User: An arginine on one of the target's helices meets two acidic side chains and an aromatic ring from my starting nanobody. The target is a putative PIN-family toxin of a toxin-antitoxin system from unclassified Elusimicrobiota.

Target: MVRVVLDTNVFISMLLKSRNCLKIRETFLNNLFEVIISPNLMREFLLTVRKEKFKDIFSRREIENLIELINTDMALIIPEEKISICRDSADNIILECAAAGKADFIVTGDNDLLALKSFRKIRIITPINFLKIL

Starting nanobody: QVKLEESGGGLVQAGGSLRLSCAASGRSLIFDDNGWFRQTPGKERELVAAIEFFGVSRHYADSVKGRFTISRDNAKSTVYLQMNSLKPEDTAVYYCAALDVALDEEYWGPGTQVTVSS

Structure prediction before any mutation:
Amino acid sequence: MVRVVLDTNVFISMLLKSRNCLKIRETFLNNLFEVIISPNLMREFLLTVRKEKFKDIFSRREIENLIELINTDMALIIPEEKISICRDSADNIILECAAAGKADFIVTGDNDLLALKSFRKIRIITPINFLKIL
Amino acid sequence: QVKLEESGGGLVQAGGSLRLSCAASGRSLIFDDNGWFRQTPGKERELVAAIEFFGVSRHYADSVKGRFTISRDNAKSTVYLQMNSLKPEDTAVYYCAALDVALDEEYWGPGTQVTVSS
């Protein structure tokens, strides 16, 4: 089964009802790929969802439902290797999770990650391009 | 609604051990940060130990380092404080706390008394 790390912004876009990211969630719920997450990646998502700019946009119920989906259906990996090739620590957290989880893909809209094209044979692609390969 | 309940307190002689438990109900603690605090009458509540979710980082007050260990069991939604080599100075009411990181909300238990006799 294909193993995937989703960037924090993919989860945020699910809460924002983005068409492509909701399709990714639907495809995940149909068991077509496995999502890998780490504690640090999860913390980044939790801190992001509570930012002031989202305060009146996401309901408590929507946040809790997505958190429950992550808790019940995604594979937790605890990375031991520190990676520091990106300027942004958030991007390095994604690489650490993907390497430790032996991911096939990193799905992101972040241009800094996308510019790498791949990392240790892990392909880095956009949500729309990921949907094309499913 | 999250509800925290401490147990395991009591009277113990100096040099002894106690294990405090904090059970959560109403939701899982899996994505919460947790802590144990203590308070003696007339003093401010102080942090004793903290643990980030999934156990990736732990912190201890200097006065308890090497004697106390915080841990958690996600399947049971329970946080533990193992207290070894207890001293009379450890006598306090011990409170369990959880921080819901996504909602930035704090939850506290009612506390449990620990009394260490000399």

What surrounds that arginine?

Model: That is the target's Arg43, beside a hydrophobic patch that includes Pro39, Met42 and Leu46. The site also contains Arg50 and Arg60. Numbering runs sequentially along each chain, without an antibody scheme. All structures and binding effects here are computed predictions, not measurements.

User: Would skipping the nanobody substitution Phe53→Leu mean missing a better binder?

Model: No, predicted binding falls sharply. In CDR2, Phe53 lies against the target's Pro39, Met42, Arg43 and Leu46, whereas the mutant has no reliable pose. Leucine probably cannot cover the same surface. The starting design remains the reference, meaning the best so far.

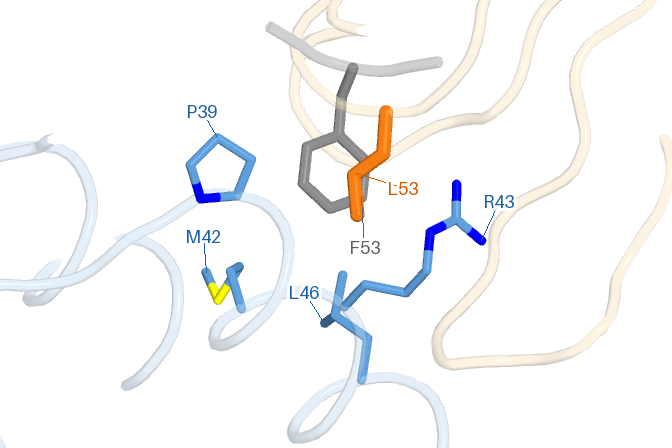
Phe53→Leu, with the old side chain gray, the new one orange, and target residues Pro39, Met42, Arg43 and Leu46 blue. In every panel, a dashed line is a polar contact in that particular model; a bond that most other predictions lack is treated as absent in the text.

User: Does Asp33→Phe enhance binding?

Model: No, it greatly reduces predicted binding. Asp33 in CDR1 forms a salt bridge with the target's Arg43, and the mutant cannot be placed with confidence. Either lost charge or added bulk could be responsible.

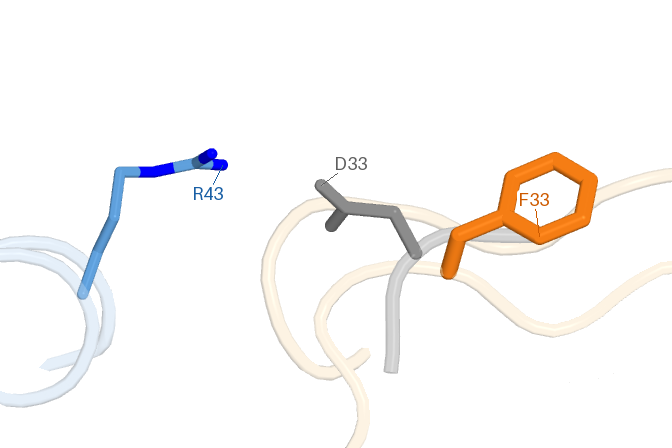
Asp33→Phe beside the target's Arg43.

User: Characterise the binding outcome of Glu52→Gly.

Model: Binding is predicted to be severely impaired. Glu52 in CDR2 rests against the target's Arg43 and pairs with its charge. Glycine can do neither and may also loosen the backbone, which could explain why no dependable complex emerges.

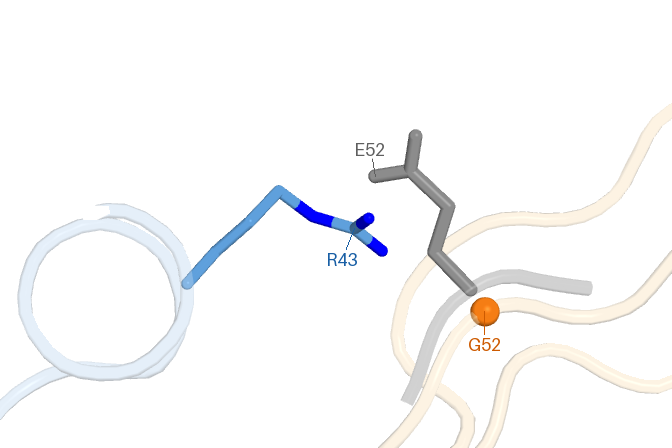
Glu52→Gly with the target's Arg43.

User: Would Tyr107→Ala tighten or loosen the grip?

Model: Loosen it greatly, by prediction. Tyr107 in CDR3 only grazes the target's Arg60, yet the mutant has no convincing pose. The contacts don't explain this; perhaps the ring supports the loop's shape.

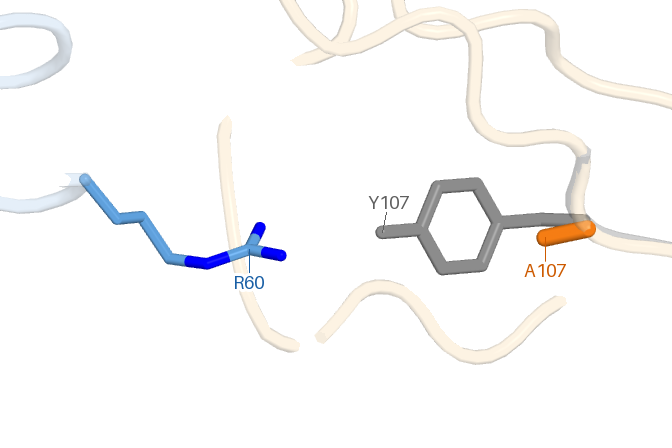
Tyr107→Ala and the target's Arg60.

User: Is the Val101→Thr mutant a weaker or stronger partner?

Model: Far weaker, as modelled. Val101 in CDR3 touches the target's Leu46, and its backbone hydrogen-bonds to Arg50. Threonine is similar in size but gives no reliable pose, suggesting that a hydroxyl is unwelcome against this hydrophobic surface.

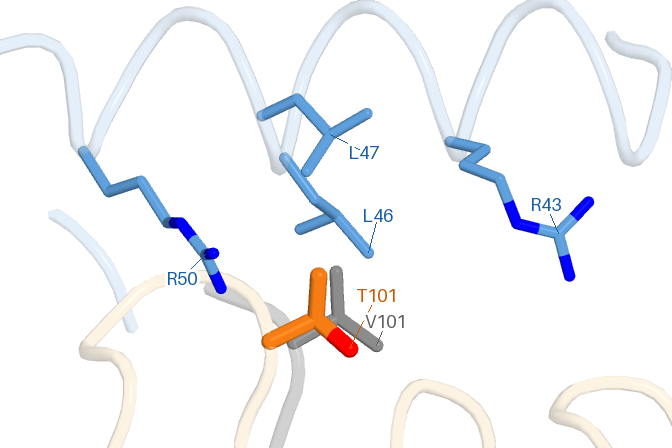
Val101→Thr among target residues Arg43, Leu46, Leu47 and Arg50.

User: Is binding enhanced by Val56→Leu together with Asp100→Glu?

Model: Yes, predicted binding improves, and this mutant becomes the reference. In CDR2, Val56 contacts only the target's Pro39, while leucine also reaches Asn40 and Arg43. In CDR3, Asp100 has no consistent partner, while glutamate forms a salt bridge with the target's Arg60, though near the like-charged Glu64. Extra reach may help at both positions, but this pair cannot apportion the credit.

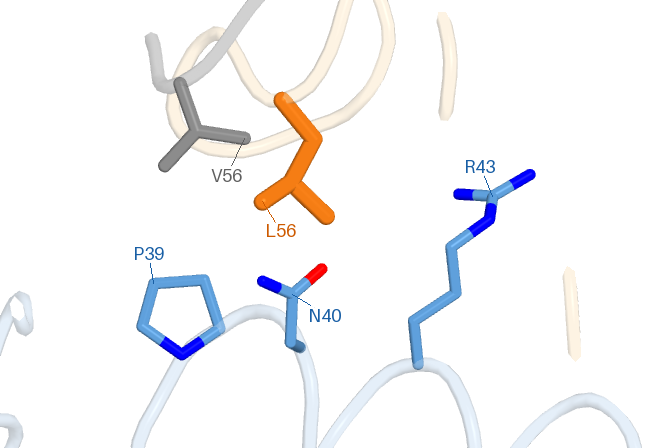
Val56→Leu with target residues Pro39, Asn40 and Arg43.

User: Would skipping Phe31→Trp mean missing a better binder?

Model: Yes, it is predicted to bind far better and becomes the reference. Phe31 in CDR1 sits against the target's Met42, Leu46, Ileu67 and Asn71. Tryptophan keeps the first two contacts and hydrogen-bonds to Asn71. Its ring offers both hydrophobic surface and an NH donor, which plausibly outweighs the lost packing, including that between the binder's Phe53 and the target's Met42.

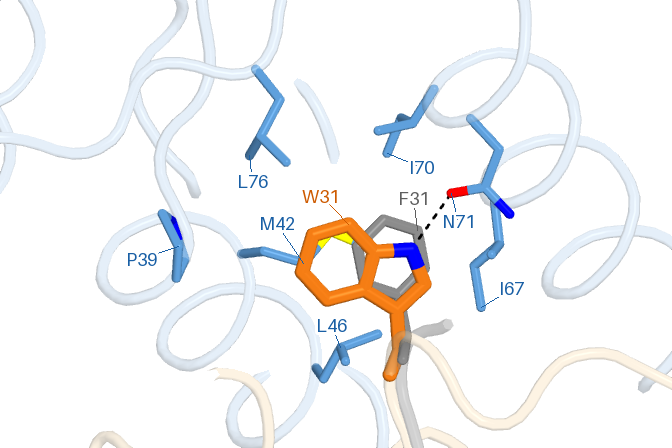
Phe31→Trp among target residues including Met42, Leu46, Ile67 and Asn71.

User: Does Asp104→Gly enhance binding?

Model: No, computed binding is about the same, so the reference stands. Asp104 in CDR3 lies along the target's Arg50 in a salt bridge; glycine hardly reaches it. Two gains may compensate: the binder's Glu100 pairs with the target's Arg60, a bridge that comes and goes between models, and the binder's Ala102 meets the target's Leu46.

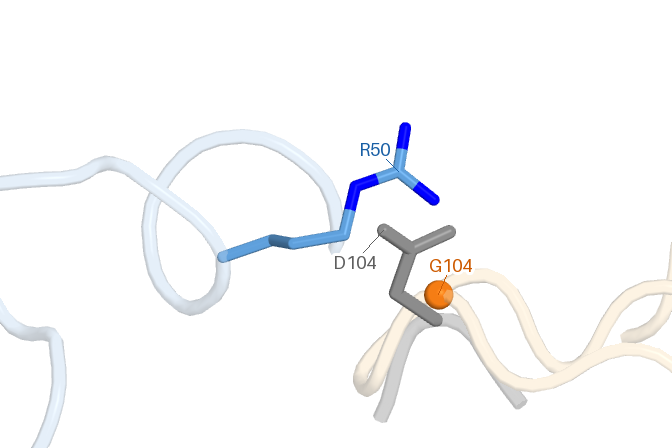
Asp104→Gly beside the target's Arg50.

User: Characterise the outcome of Glu52→Arg with Ala102→Ile.

Model: Predicted binding is heavily impaired, with no trustworthy pose. Arginine puts a positive charge where Glu52 pairs with the target's Arg43. Ala102 in CDR3 lightly brushes the target's Leu46, Val49, Arg50, Ile63 and Ile67, so isoleucine may not fit. Repulsion, crowding or both could be at work.

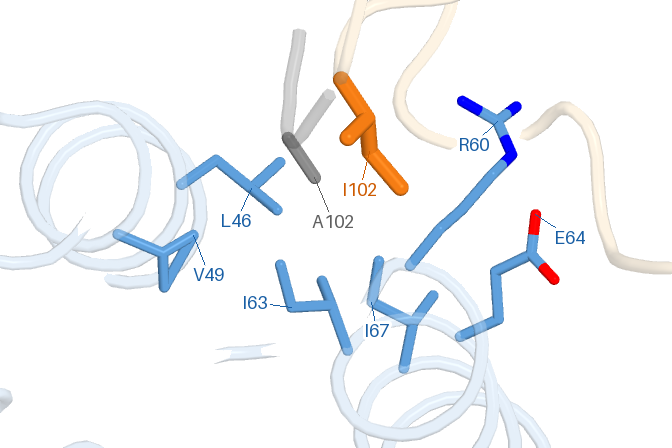
Ala102→Ile among target residues Leu46, Val49, Arg60, Ile63, Glu64 and Ile67.

User: Would Leu56→Val tighten or loosen the grip?

Model: Loosen it, the prediction says, so leucine stays. Leu56 presses on the target's Pro39, Asn40 and Arg43, while valine only skims the first two. The loss comes even though the binder's Glu100 regains its bridge to the target's Arg60, suggesting that leucine's reach matters in its own right.

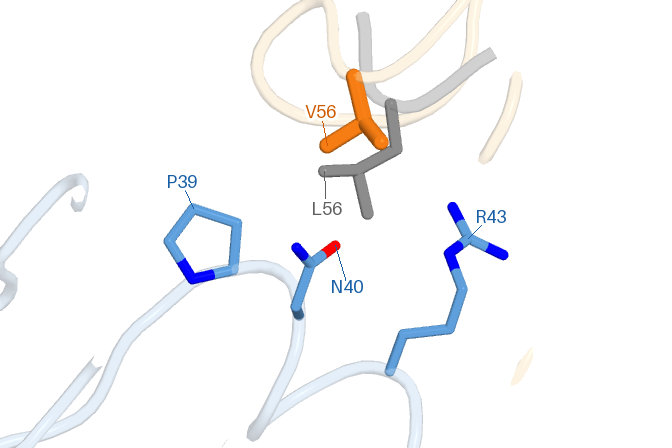
Leu56→Val with target residues Pro39, Asn40 and Arg43.

User: Is the Asp33→Ser mutant a weaker or stronger partner?

Model: Apparently neither, as computed, and the reference keeps aspartate. Serine gives up the salt bridge to the target's Arg43 and makes no lasting contact. That bridge therefore seems dispensable, pointing to bulk as phenylalanine's likely problem here.

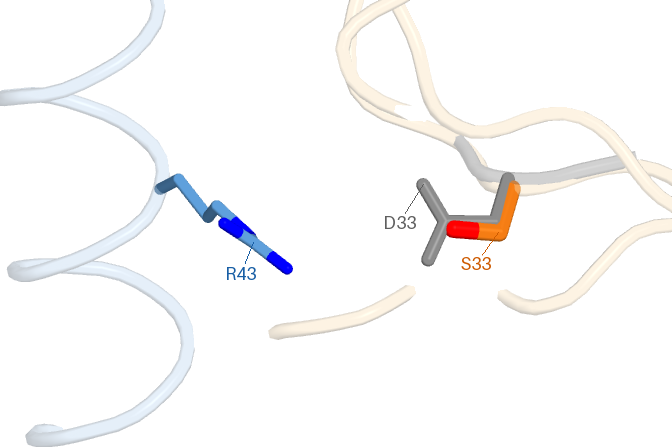
Asp33→Ser beside the target's Arg43.

User: Is binding enhanced by Leu103→Phe?

Model: Yes, modelled binding is enhanced, making this the reference. Leu103 in CDR3 contacts only the target's Arg60, whereas phenylalanine also covers Ile63 and Glu64. The binder's Glu100 again bridges to Arg60 and no longer sits close to the target's Glu64. Broader packing and better charge placement may both contribute.

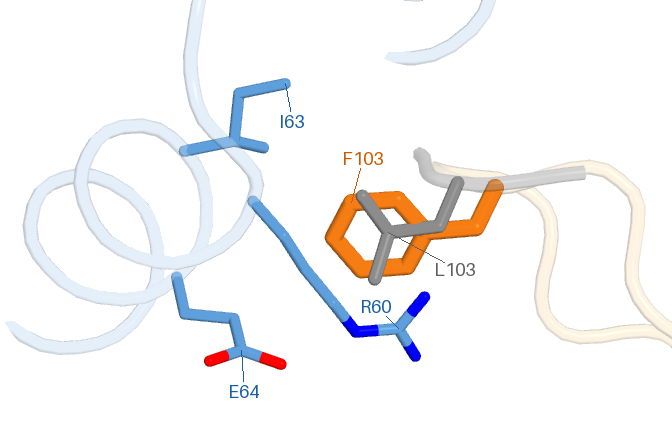
Leu103→Phe with target residues Arg60, Ile63 and Glu64.

User: Would skipping Val101→Gly mean missing a better binder?

Model: No, expected binding drops steeply. Glycine retains the backbone hydrogen bond to the target's Arg50 but loses valine's contacts with Leu46 and Leu47. The binder's Trp31 also leaves Leu46, and its Glu100 loses the Arg60 bridge. Together with the threonine result, this suggests a need for a nonpolar side chain.

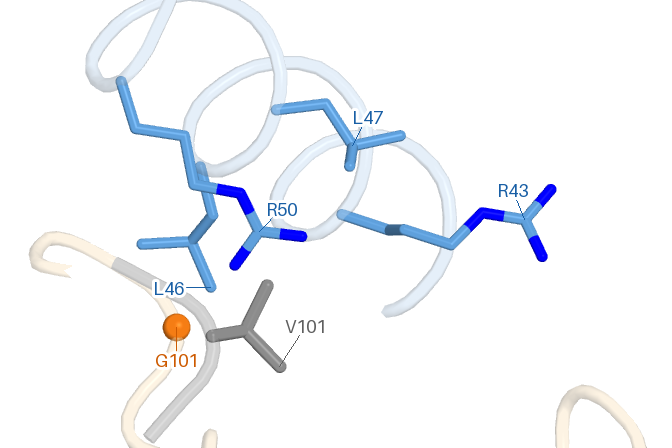
Val101→Gly among target residues Arg43, Leu46, Leu47 and Arg50.

User: Does Asp33→Tyr enhance binding?

Model: No, it sharply reduces predicted binding. Tyrosine trades the salt bridge for a glancing touch on the target's Arg43. The binder's Glu52 and Leu56 both lose their packing against that arginine, and Leu56 also leaves the target's Asn40. With serine tolerated and both aromatics costly, space here appears limited.

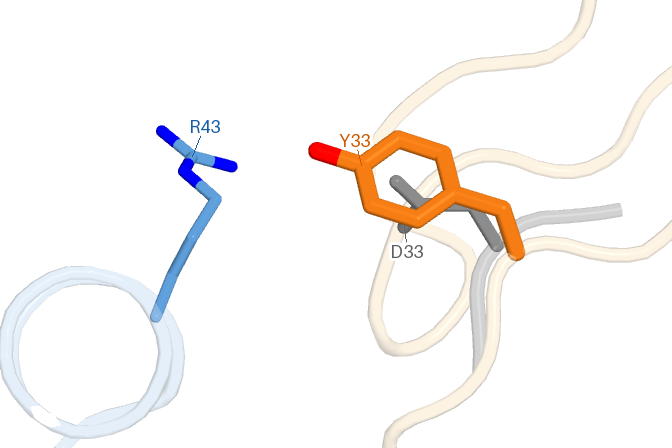
Asp33→Tyr beside the target's Arg43.

User: Characterise the binding outcome of Phe53→Met.

Model: Predicted binding is impaired, so the reference is unchanged. Phe53 spans the target's Pro39, Arg43 and Leu46, but methionine holds only Arg43. Like leucine, it seems a poor stand-in for a broad, flat ring.

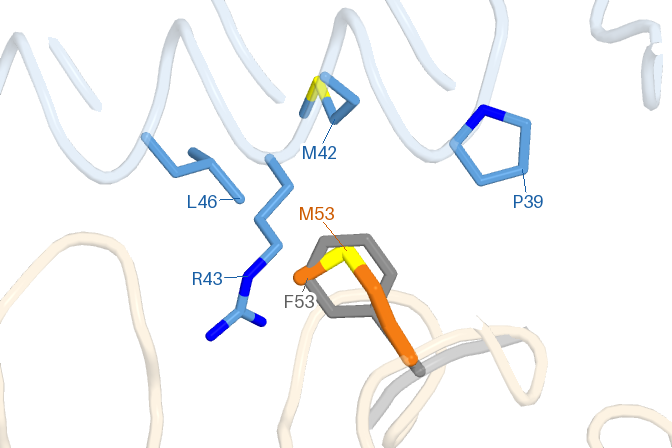
Phe53→Met with target residues Pro39, Met42, Arg43 and Leu46.

User: Which design comes out best overall?

Model: The one carrying Phe31→Trp, Val56→Leu, Asp100→Glu and Leu103→Phe. It is predicted to bind far better than the start, with a confidently modelled interface.

Final nanobody: QVKLEESGGGLVQAGGSLRLSCAASGRSLIWDDNGWFRQTPGKERELVAAIEFFGLSRHYADSVKGRFTISRDNAKSTVYLQMNSLKPEDTAVYYCAALEVAFDEEYWGPGTQVTVSS

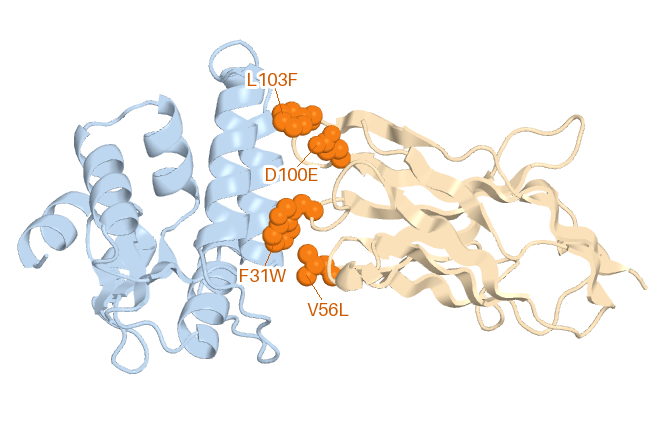
The whole final complex, with the target pale blue, the binder pale orange and the side chains that differ from the start as orange spheres.

User: What does this target want from a binder?

Model: The predictions favor hydrophobic cover around the target's Leu46, supplied by the binder's aromatic Phe53, nonpolar Val101 and Trp31, which adds a hydrogen bond to the target's Asn71. Around the target's Arg43, they favor an acidic Glu52 and the reach of Leu56. At the target's Arg60, they favor the ring of Phe103, with the binder's Glu100 and Glu105 making salt bridges whose separate value is untested.

The bridges from the binder's Asp33 and Asp104 each look dispensable. The models argue against aromatic bulk at binder position 33, losing the acid at 52 or the ring at 53, threonine or glycine at 101, and trimming Tyr107 to alanine, however little it touches the target.